# Designing a minibinder for a Sphingobium EthD domain

How can a small protein cover the greasy parts of a surface without clashing with the charges between them? That is the problem posed by this site on an EthD domain-containing protein from Sphingobium, where nonpolar side chains lie among acidic and basic ones. Every structure here is a computed model, and every outcome is a prediction rather than a measurement.

Target sequence: MFKIMTLMKRKSGTSMQQLIDYYENTHSALGLKVWKEIGKAPKRYVRRYFRPMTFGTEQEDMGEAPEMPFDVAMELWFDSREDCEEFFRLGSAPPNGDLFAEDERRFLERDRSLMVVLEEHETDLSA

Starting binder, 91 residues: MKMKKIKAYVYLSKGGGNYEEKELEFEVEEFNEKAALEIKEKILEKYPEYKNLKRVDLYSGILPGELKIYNDKEDSEFPEVGIFLKLLKEN

Folding the sequences together gives this model.
């Protein structure tokens, strides 16, 4: 599998619940529509919303979670690098690229996004 | 020095958010920003009906970590010309 992850920050002044509601009900639906039209889709499309955990230190807990640089990680999985390349070419091509960018501006701080290719190393724990 | 082959996927506006797609190939000594901009100019020369453009989108890669964007952003909601450049593997 060839795996892409995008780390994103929600638009200033919005809540985590507003992020989840918009992404799940509006933006992901736009994605599915475009992918159907171009005839190319990922093998997996996952949104992972962050819930900060606070751990005690020798200093007392402050009762407030620290501001996070990202609120959500979105993953796209493909059978190959070539499939991923074709997917992004077709999905970024006009007019699709502008449709995604415009929708993203409604709920994300786009200039704070980070997109990476994942290199996974797994330990087998079965025994 | 061996020349590198670049595939260009070219999207030419037909109006109303509709595009005609073309594929072209180019050879460069080095695939950098200068080469990408020179390829853009050669493409625009090949399609002279696309003069006085408000917006031309140029992407010098396809994958997220390789994608560099050279956009002339003006009043247009969609580009008149979109260009994706891909470095081809040597075989």
């Amino acid at each position: 599998m060839f795996k892409i992850m995008t780390l994103m920050k929600r638009k200033s002044g919005t809540s985590m619940q507003q992020l989840i509601d918009y992404y799940e009900n509006t933006h992901s639906a736009l994605g599915l529509k475009v992918w159907k039209e171009i005839g190319k889709a990922p093998k997996r499309y996952v949104r992972r919303y962050f819930r900060p955990m606070t751990f005690g230190t020798e200093q007392e807990d402050m009762g407030e979670a620290p501001e996070m640089p990202f609120d959500v990680a979105m993953e796209l999985w493909f059978d190959s690098r070539e499939d991923c390349e074709e997917f992004f070419r077709l999905g970024s091509a006009p007019p699709n690229g502008d449709l995604f960018a415009e929708d993203e501006r409604r709920f994300l701080e786009r200039d704070r996004s980070l997109m990476v290719v994942l290199e996974e190393h797994e330990t087998d724990l079965s025994a | 020095m061996k020349m590198k082959k670049i595939k260009a996927y070219v999207y030419l506006s037909k109006g109303g958010g509709n595009y005609e797609e073309k594929e072209l190939e180019f050879e460069v000594e080095e695939f950098n920003e200068k080469a990408a901009l020179e390829i853009k100019e050669k493409i625009l020369e090949k399609y002279p009906e696309y003069k006085n453009l408000k917006r031309v989108d140029l992407y010098s890669g396809i994958l997220p970590g390789e994608l560099k964007i050279y956009n002339d952003k003006e009043d247009s909601e969609f580009p008149e010309v979109g260009i994706f450049l891909k470095l081809l593997k040597e075989n």

The target's helices present Arg81, Glu85, Phe88, Arg89, Pro95, Asp98 and Glu102. A loop supplies Ala93 and Pro94, and strands add Phe2 and Met115. All replacements are made in the binder, and each design is compared with the reference, the best design so far, beginning with the starting binder.

## Glu21Arg

Which way does affinity move with Glu21Arg? Sharply downward, in the prediction. Glu21, on the binder's second strand, just brushes the target's Arg89. With arginine there, no reliable binding arrangement emerges, perhaps because two positive charges would meet.

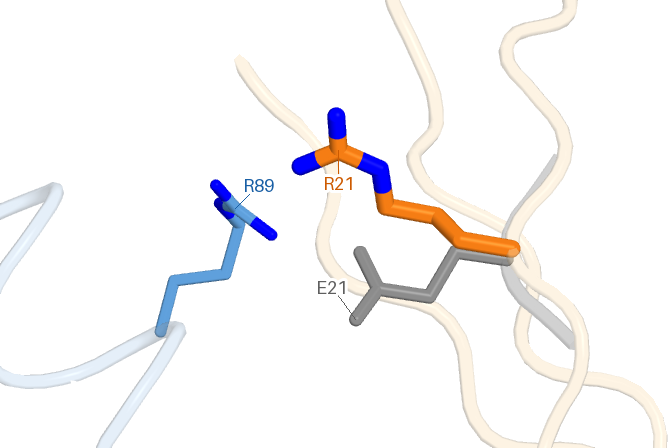
Glu21Arg overlaid on the reference near target Arg89, with the old side chain gray, the new one orange and target residues blue. Each close-up shows one of several predicted models, with close polar atoms joined by dashes; the discussion ignores those that don't recur across predictions.

## Pro64Leu

What does Pro64Leu do to complex formation? It is predicted to disfavor it strongly. This loop proline rests against the target's Phe88 and Met115, and the leucine design has no dependable placement. Leucine is also nonpolar, so the missing quality may be proline's compact shape or its restraint of the backbone.

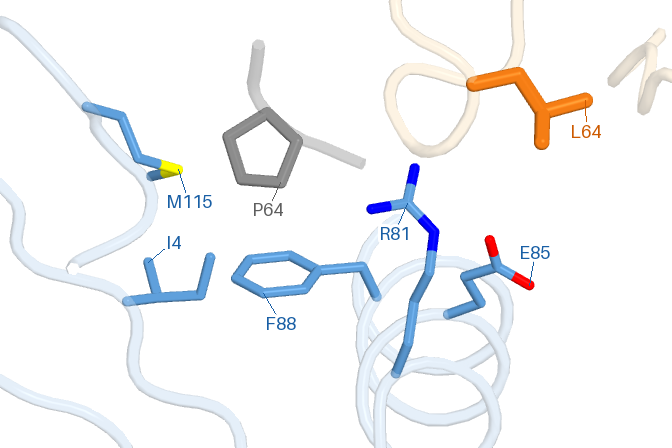
Pro64Leu overlaid on the reference near target Phe88 and Met115.

## Pro64Val + Lys89Phe

Would Pro64Val + Lys89Phe strengthen the grip? No, the modeled grip weakens. The binder's Lys89, in a loop, has no lasting contact with the target, while valine removes the proline ring from beside Phe88 and Met115. The docking becomes uncertain. Losing proline may again matter, but the two replacements cannot be separated.

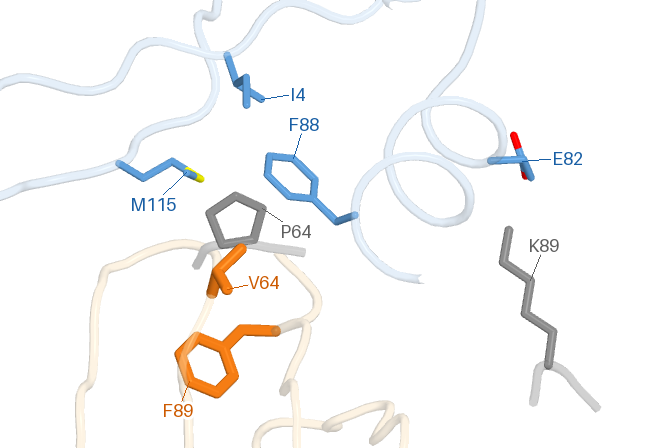
Pro64Val + Lys89Phe with target Ile4, Glu82, Phe88 and Met115.

## Ile62Val

Where does Ile62Val take the affinity? Upward, by prediction. In the binder's loop, Ile62 lies against the target's Glu85, Phe88 and Arg89, whereas the shorter valine keeps only Phe88. Binder Phe84 also loses target Ala93, and binder Lys86 loses its salt bridge to Glu85. These losses do not explain the gain, though a smaller branched side chain may sit more comfortably here. This design becomes the reference.

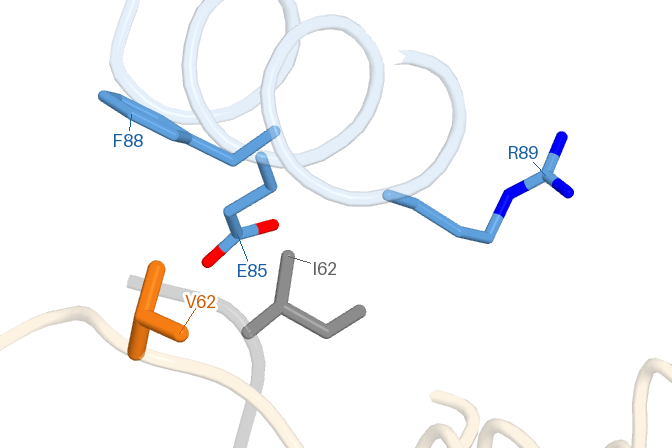
Ile62Val with target Glu85, Phe88 and Arg89.

## Leu63Met + Phe78Val

How does complex formation respond to Leu63Met + Phe78Val? It is predicted to be much less favorable. Leu63 nestles among the target's Phe2, Arg81, Cys84 and Glu85, while Phe78, in another binder loop, covers Pro95 and Asp98. The new design cannot be placed with confidence. Trading a branch for a flexible chain, or a ring for a small side chain, could each spoil the fit.

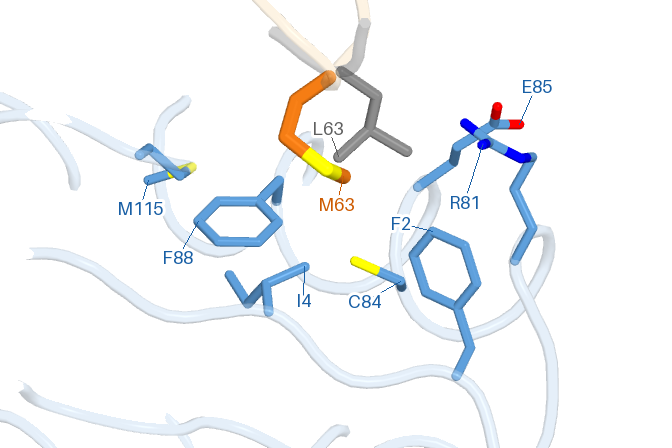
Leu63Met with nearby target residues including Phe2, Arg81, Cys84 and Glu85.

## Tyr9Ala + Lys89Gln

Does Tyr9Ala + Lys89Gln tighten the hold? No, the predicted hold is far weaker. Tyr9, on the first strand, leans on the target's Arg89, while the binder's Lys89 has no regular partner. No convincing complex results. Removing an aromatic ring from beside arginine is the likelier cause, although it is not tested alone.

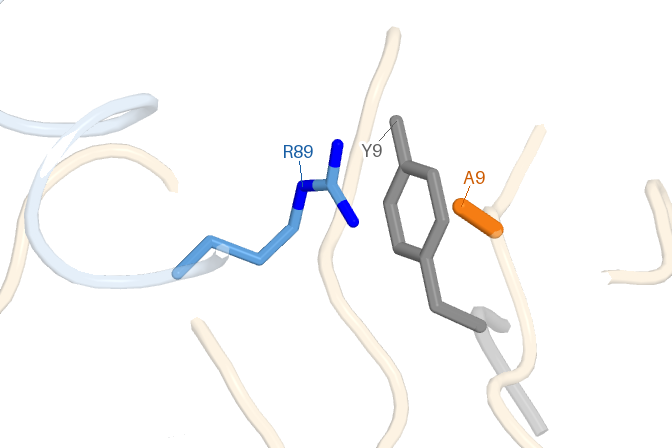
Tyr9Ala overlaid on the reference beside target Arg89.

## Gly82Ala

In which direction does Gly82Ala shift affinity? Steeply downward, as computed. Gly82, on the fifth strand, only grazes the target's Pro94. Alanine adds just a methyl group, yet the binder's position becomes unreliable. The group may be hard to accommodate in this reference, but the contacts leave the cause open.

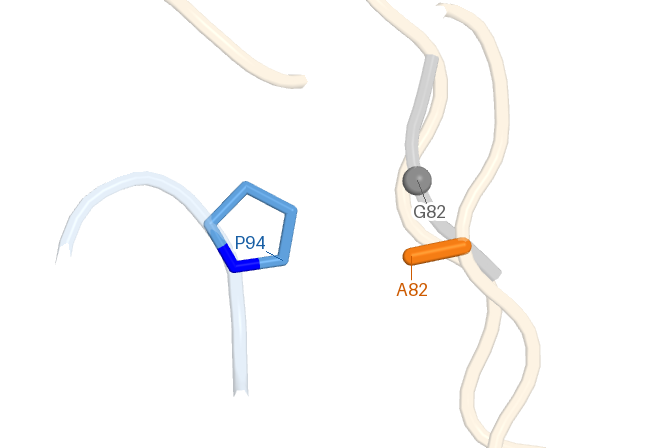
Gly82Ala beside target Pro94.

## Phe78Lys

What follows for complex formation from Phe78Lys? It is predicted to be heavily disfavored. Lysine keeps the loop's contact with target Pro95 but loses Asp98, forming no salt bridge despite its opposite charge. Elsewhere, binder Glu66 pairs with Arg81, Lys86 pairs with Glu85, and Phe84 regains Ala93. These gains do not compensate, which suggests that the broad ring matters.

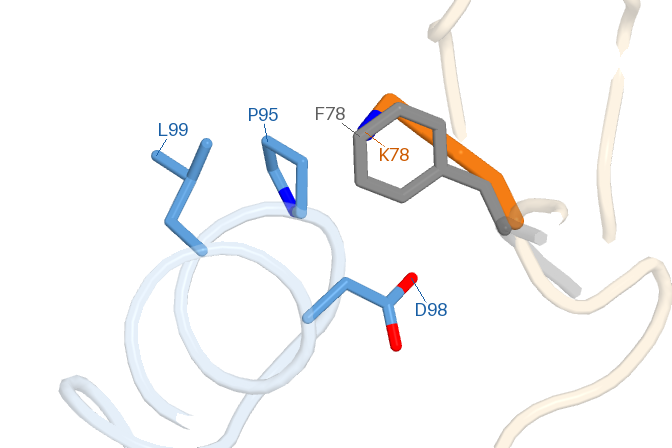
Phe78Lys with target Pro95, Asp98 and Leu99.

## Lys86Arg

Would Lys86Arg firm up the grip? No, it greatly loosens it in the model. In the reference, this fifth-strand lysine makes only glancing contact with the target's Glu85. Arginine preserves the charge but yields no trustworthy complex. Its bulkier, flat tip may fit poorly.

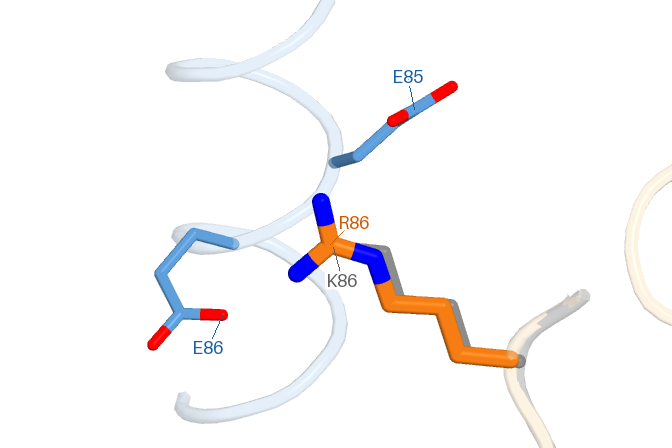
Lys86Arg overlaid on the reference near target Glu85 and Glu86.

## Glu77Ile

Does affinity rise or fall with Glu77Ile? It is predicted to fall a long way. The loop residue Glu77 skims the target's Asp98, and isoleucine skims both Asp98 and Glu102. Binder Val62, Leu63 and Phe84 gain contacts with Glu85, Phe88 and Ala93, respectively, to no avail. A nonpolar side chain probably has little to offer two carboxylates.

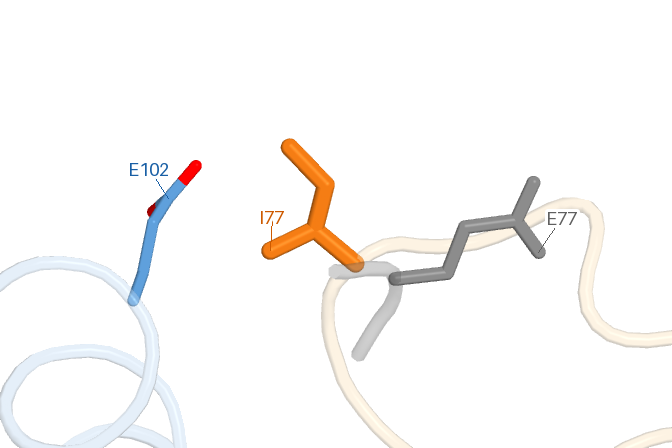
Glu77Ile beside target Glu102.

## Ala36Val

What is expected of complex formation with Ala36Val? A large setback. Ala36 sits in the binder's first helix with no consistent target contact, and the valine design finds no secure placement. The interface offers no explanation, though valine suits helices less well and could disturb the binder's own fold.

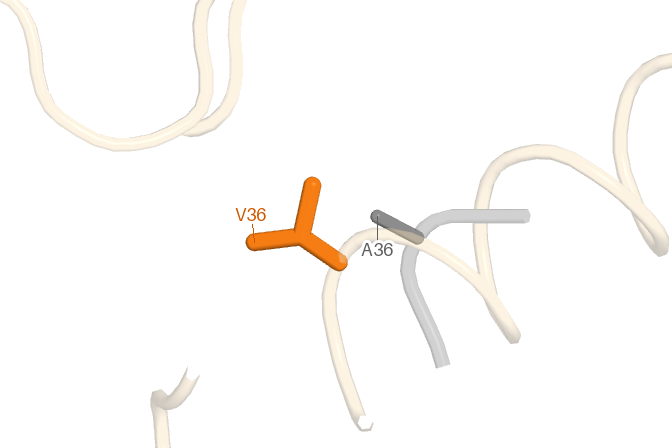
Ala36Val, with no target residue close enough to be drawn.

## Glu66Gln

Can Glu66Gln improve the grip? No, predicted binding is much weaker. Glu66, on the fourth strand, lies near the target's similarly charged Glu85, so neutralizing it might seem helpful. Instead the docking turns doubtful. Glu66 forms a salt bridge with target Arg81 in the starting complex, so its charge may be useful even though the reference lacks that bridge.

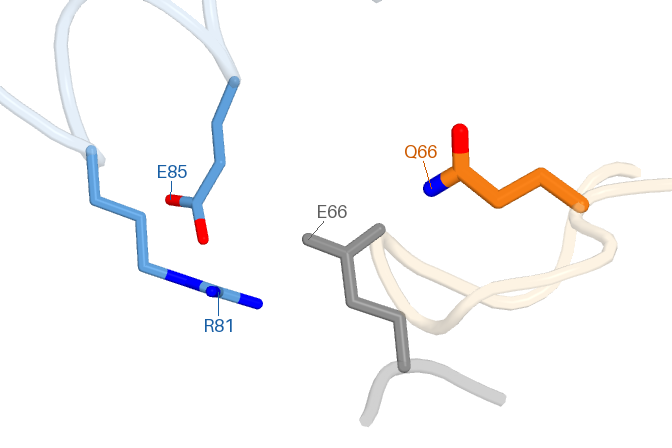
Glu66Gln overlaid on the reference near target Arg81 and Glu85.

## Gly17Met + Leu63Val

Which way does affinity go with Gly17Met + Leu63Val? Downward, in the calculation. Gly17, in a binder loop, scarcely reaches target Pro95, while methionine settles against Pro95 and Leu99. Valine, however, exchanges Leu63's snug surroundings for faint contacts with target Arg81 and Val117. Binder Val62 gains Glu85 and Phe84 gains Ala93. The loss at position 63 plausibly outweighs the additions, but neither replacement is isolated.

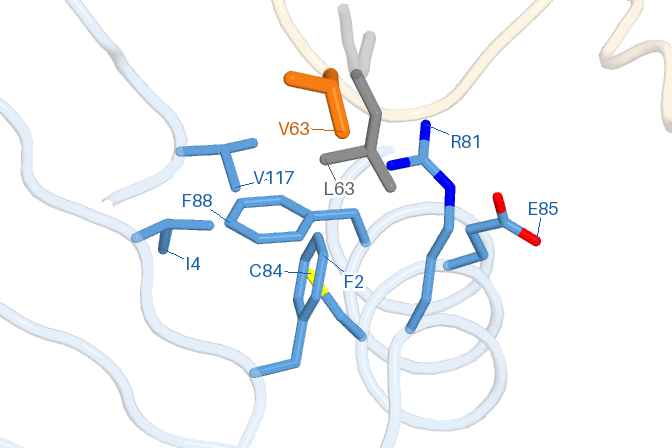
Leu63Val with nearby target residues including Phe2, Arg81, Cys84, Glu85 and Val117.

## Tyr19Val

How does Tyr19Val affect complex formation? It is predicted to hinder it severely. Tyr19, on the second strand, lies across the target's Pro94 and Pro95, and the valine design has no well-defined binding position. Aromatic faces stack well against proline rings, and valine is probably too small to substitute.

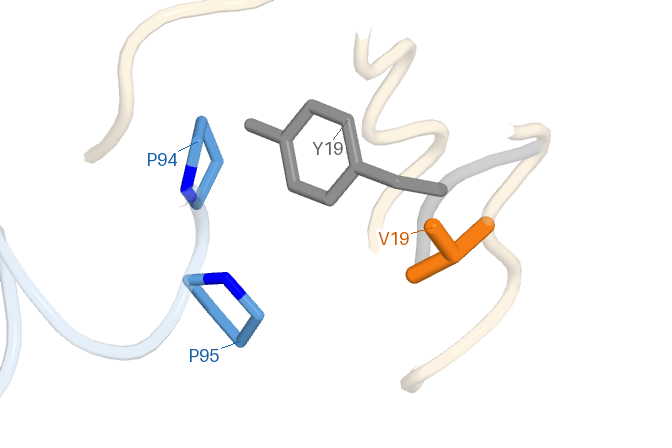
Tyr19Val overlaid on the reference beside target Pro94 and Pro95.

## Ser76Tyr

Would Ser76Tyr make the binder hold on harder? No, its computed grip drops markedly. This loop serine has no persistent target partner, and tyrosine leaves the complex poorly determined. The contacts give no reason, although a large ring might crowd the loop.

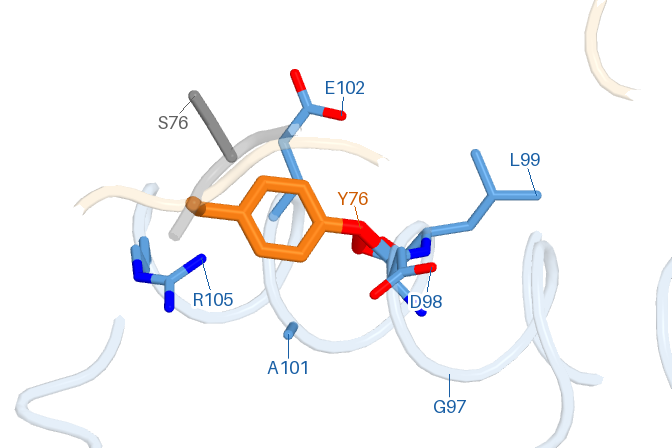
Ser76Tyr with nearby target residues including Asp98, Glu102 and Arg105.

## Tyr11Arg + Phe84Tyr

Where does affinity head with Tyr11Arg + Phe84Tyr? Far downward, by prediction. First-strand Tyr11 hydrogen-bonds to the target's Arg89 and rests on Ala93 and Pro94. Fifth-strand Phe84 also meets Arg89. No credible arrangement remains after the change. Either a positive charge beside Arg89 or an added hydroxyl in a close-fitting spot could be responsible.

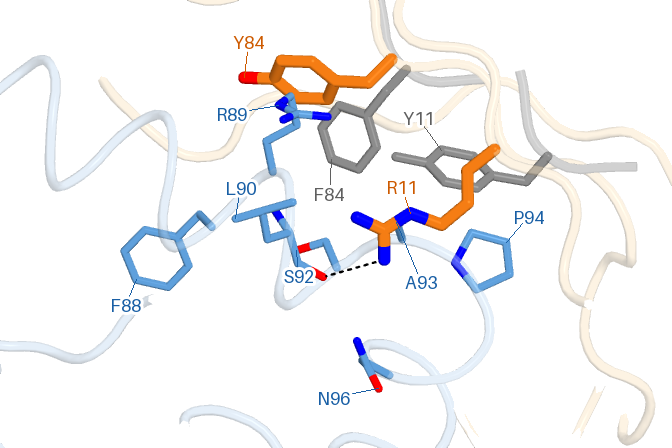
Tyr11Arg + Phe84Tyr with nearby target residues including Arg89, Ser92, Ala93 and Pro94.

## Glu74Gln + Pro79Asn

What happens to complex formation with Glu74Gln + Pro79Asn? It is predicted to suffer badly. Both residues lie in a binder loop, where Glu74 forms salt bridges with the target's Arg105 and Arg110, and Pro79 sits against Pro94. The design cannot be docked reliably. It gives up both a charge and a rigid nonpolar ring, and either loss could matter.

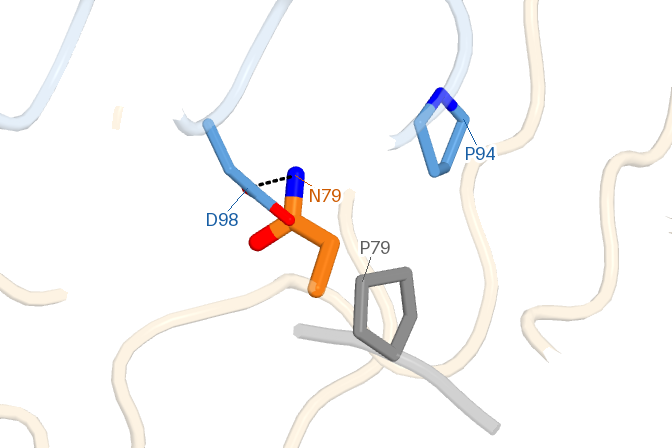
Pro79Asn with target Pro94 and Asp98.

## Glu77Arg

Does Glu77Arg strengthen the grip? Yes, binding is predicted to strengthen. Where glutamate hovers at the edge of the target's Asp98, arginine lies along Glu102 and forms a salt bridge with it. Since isoleucine also removes the negative charge yet fares badly, the benefit probably comes from supplying a positive one with enough reach. This design, carrying Val62 and Arg77, becomes the reference.

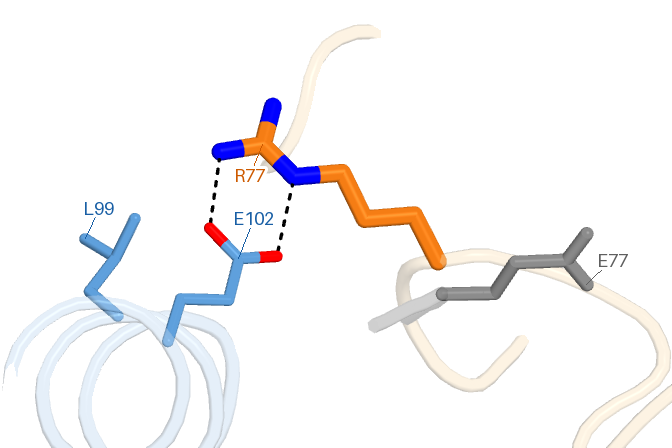
Glu77Arg with target Leu99 and Glu102.

## Asp72Arg + Gly82Ala

Which way does Asp72Arg + Gly82Ala move affinity? Upward, in the prediction. Fourth-strand Asp72 has no stable target contact, but arginine bridges to Asp98. Alanine turns glycine's slight touch on target Pro94 into close contact, and binder Lys68 gains a hydrogen bond to Ser92.

Gly82Ala fares badly alone in an earlier reference, so its effect may depend on the new arginines, or their benefit may mask its cost. Asp72Arg is never tested alone, so the credit belongs to the pair. Both replacements are kept.

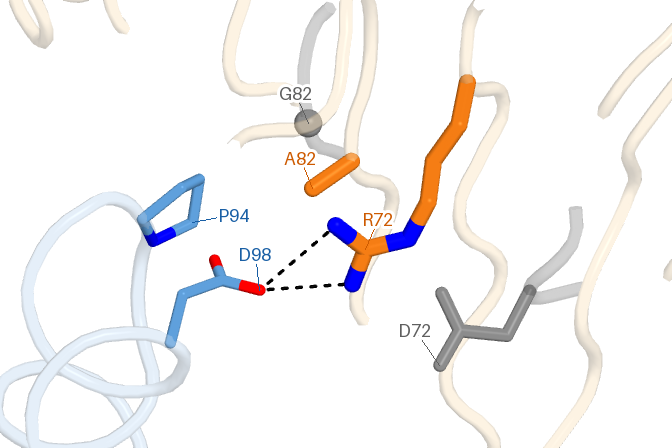
Asp72Arg + Gly82Ala with target Pro94 and Asp98.

## The resulting binder

The best design combines Ile62Val, Asp72Arg, Glu77Arg and Gly82Ala. It is predicted to bind far better than the starting binder, and its interface is modeled with confidence.

Final sequence: MKMKKIKAYVYLSKGGGNYEEKELEFEVEEFNEKAALEIKEKILEKYPEYKNLKRVDLYSGVLPGELKIYNRKEDSRFPEVAIFLKLLKEN

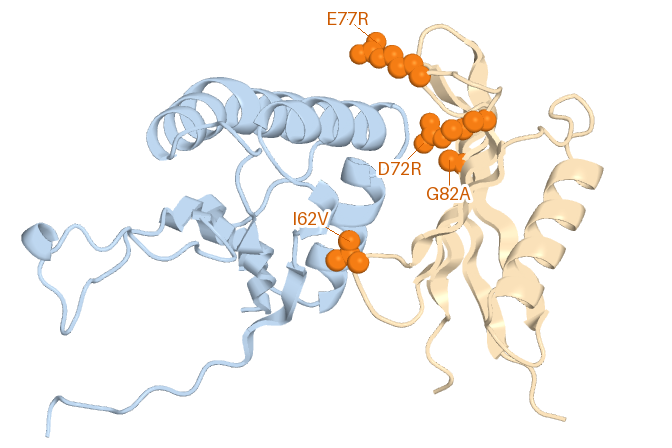
The whole final complex, with the target pale blue, the binder pale orange and the side chains that differ from the start as orange spheres.

## What this target wants

The predictions favor a binder that covers the target's Arg89 to Pro95 stretch with rings. Binder Tyr9, Tyr11 and Phe84 gather around Arg89, while Tyr11, Tyr19, Phe78 and Pro79 cover the two prolines. Single replacements support keeping Tyr19 and Phe78, whereas the evidence for the others comes from pairs.

Near target Phe88 and Met115, the models prefer a compact nonpolar loop, with valine at binder position 62 and proline at 64. Leucine at 63 is also worth keeping, though it is only replaced in pairs.

Along the acidic edge, they favor long positive side chains: binder Arg77 for Glu102 and, alongside Ala82, Arg72 for Asp98. Near target Glu85, they prefer the existing Lys86 and Glu66 to close chemical relatives.

The predictions argue against stripping rings from the interface, placing positive charge beside target Arg89, offering a greasy side chain at binder position 77, or adding bulk at positions 36 and 76. More contacts do not guarantee a better design, and a replacement such as Gly82Ala has to be judged together with the residues around it.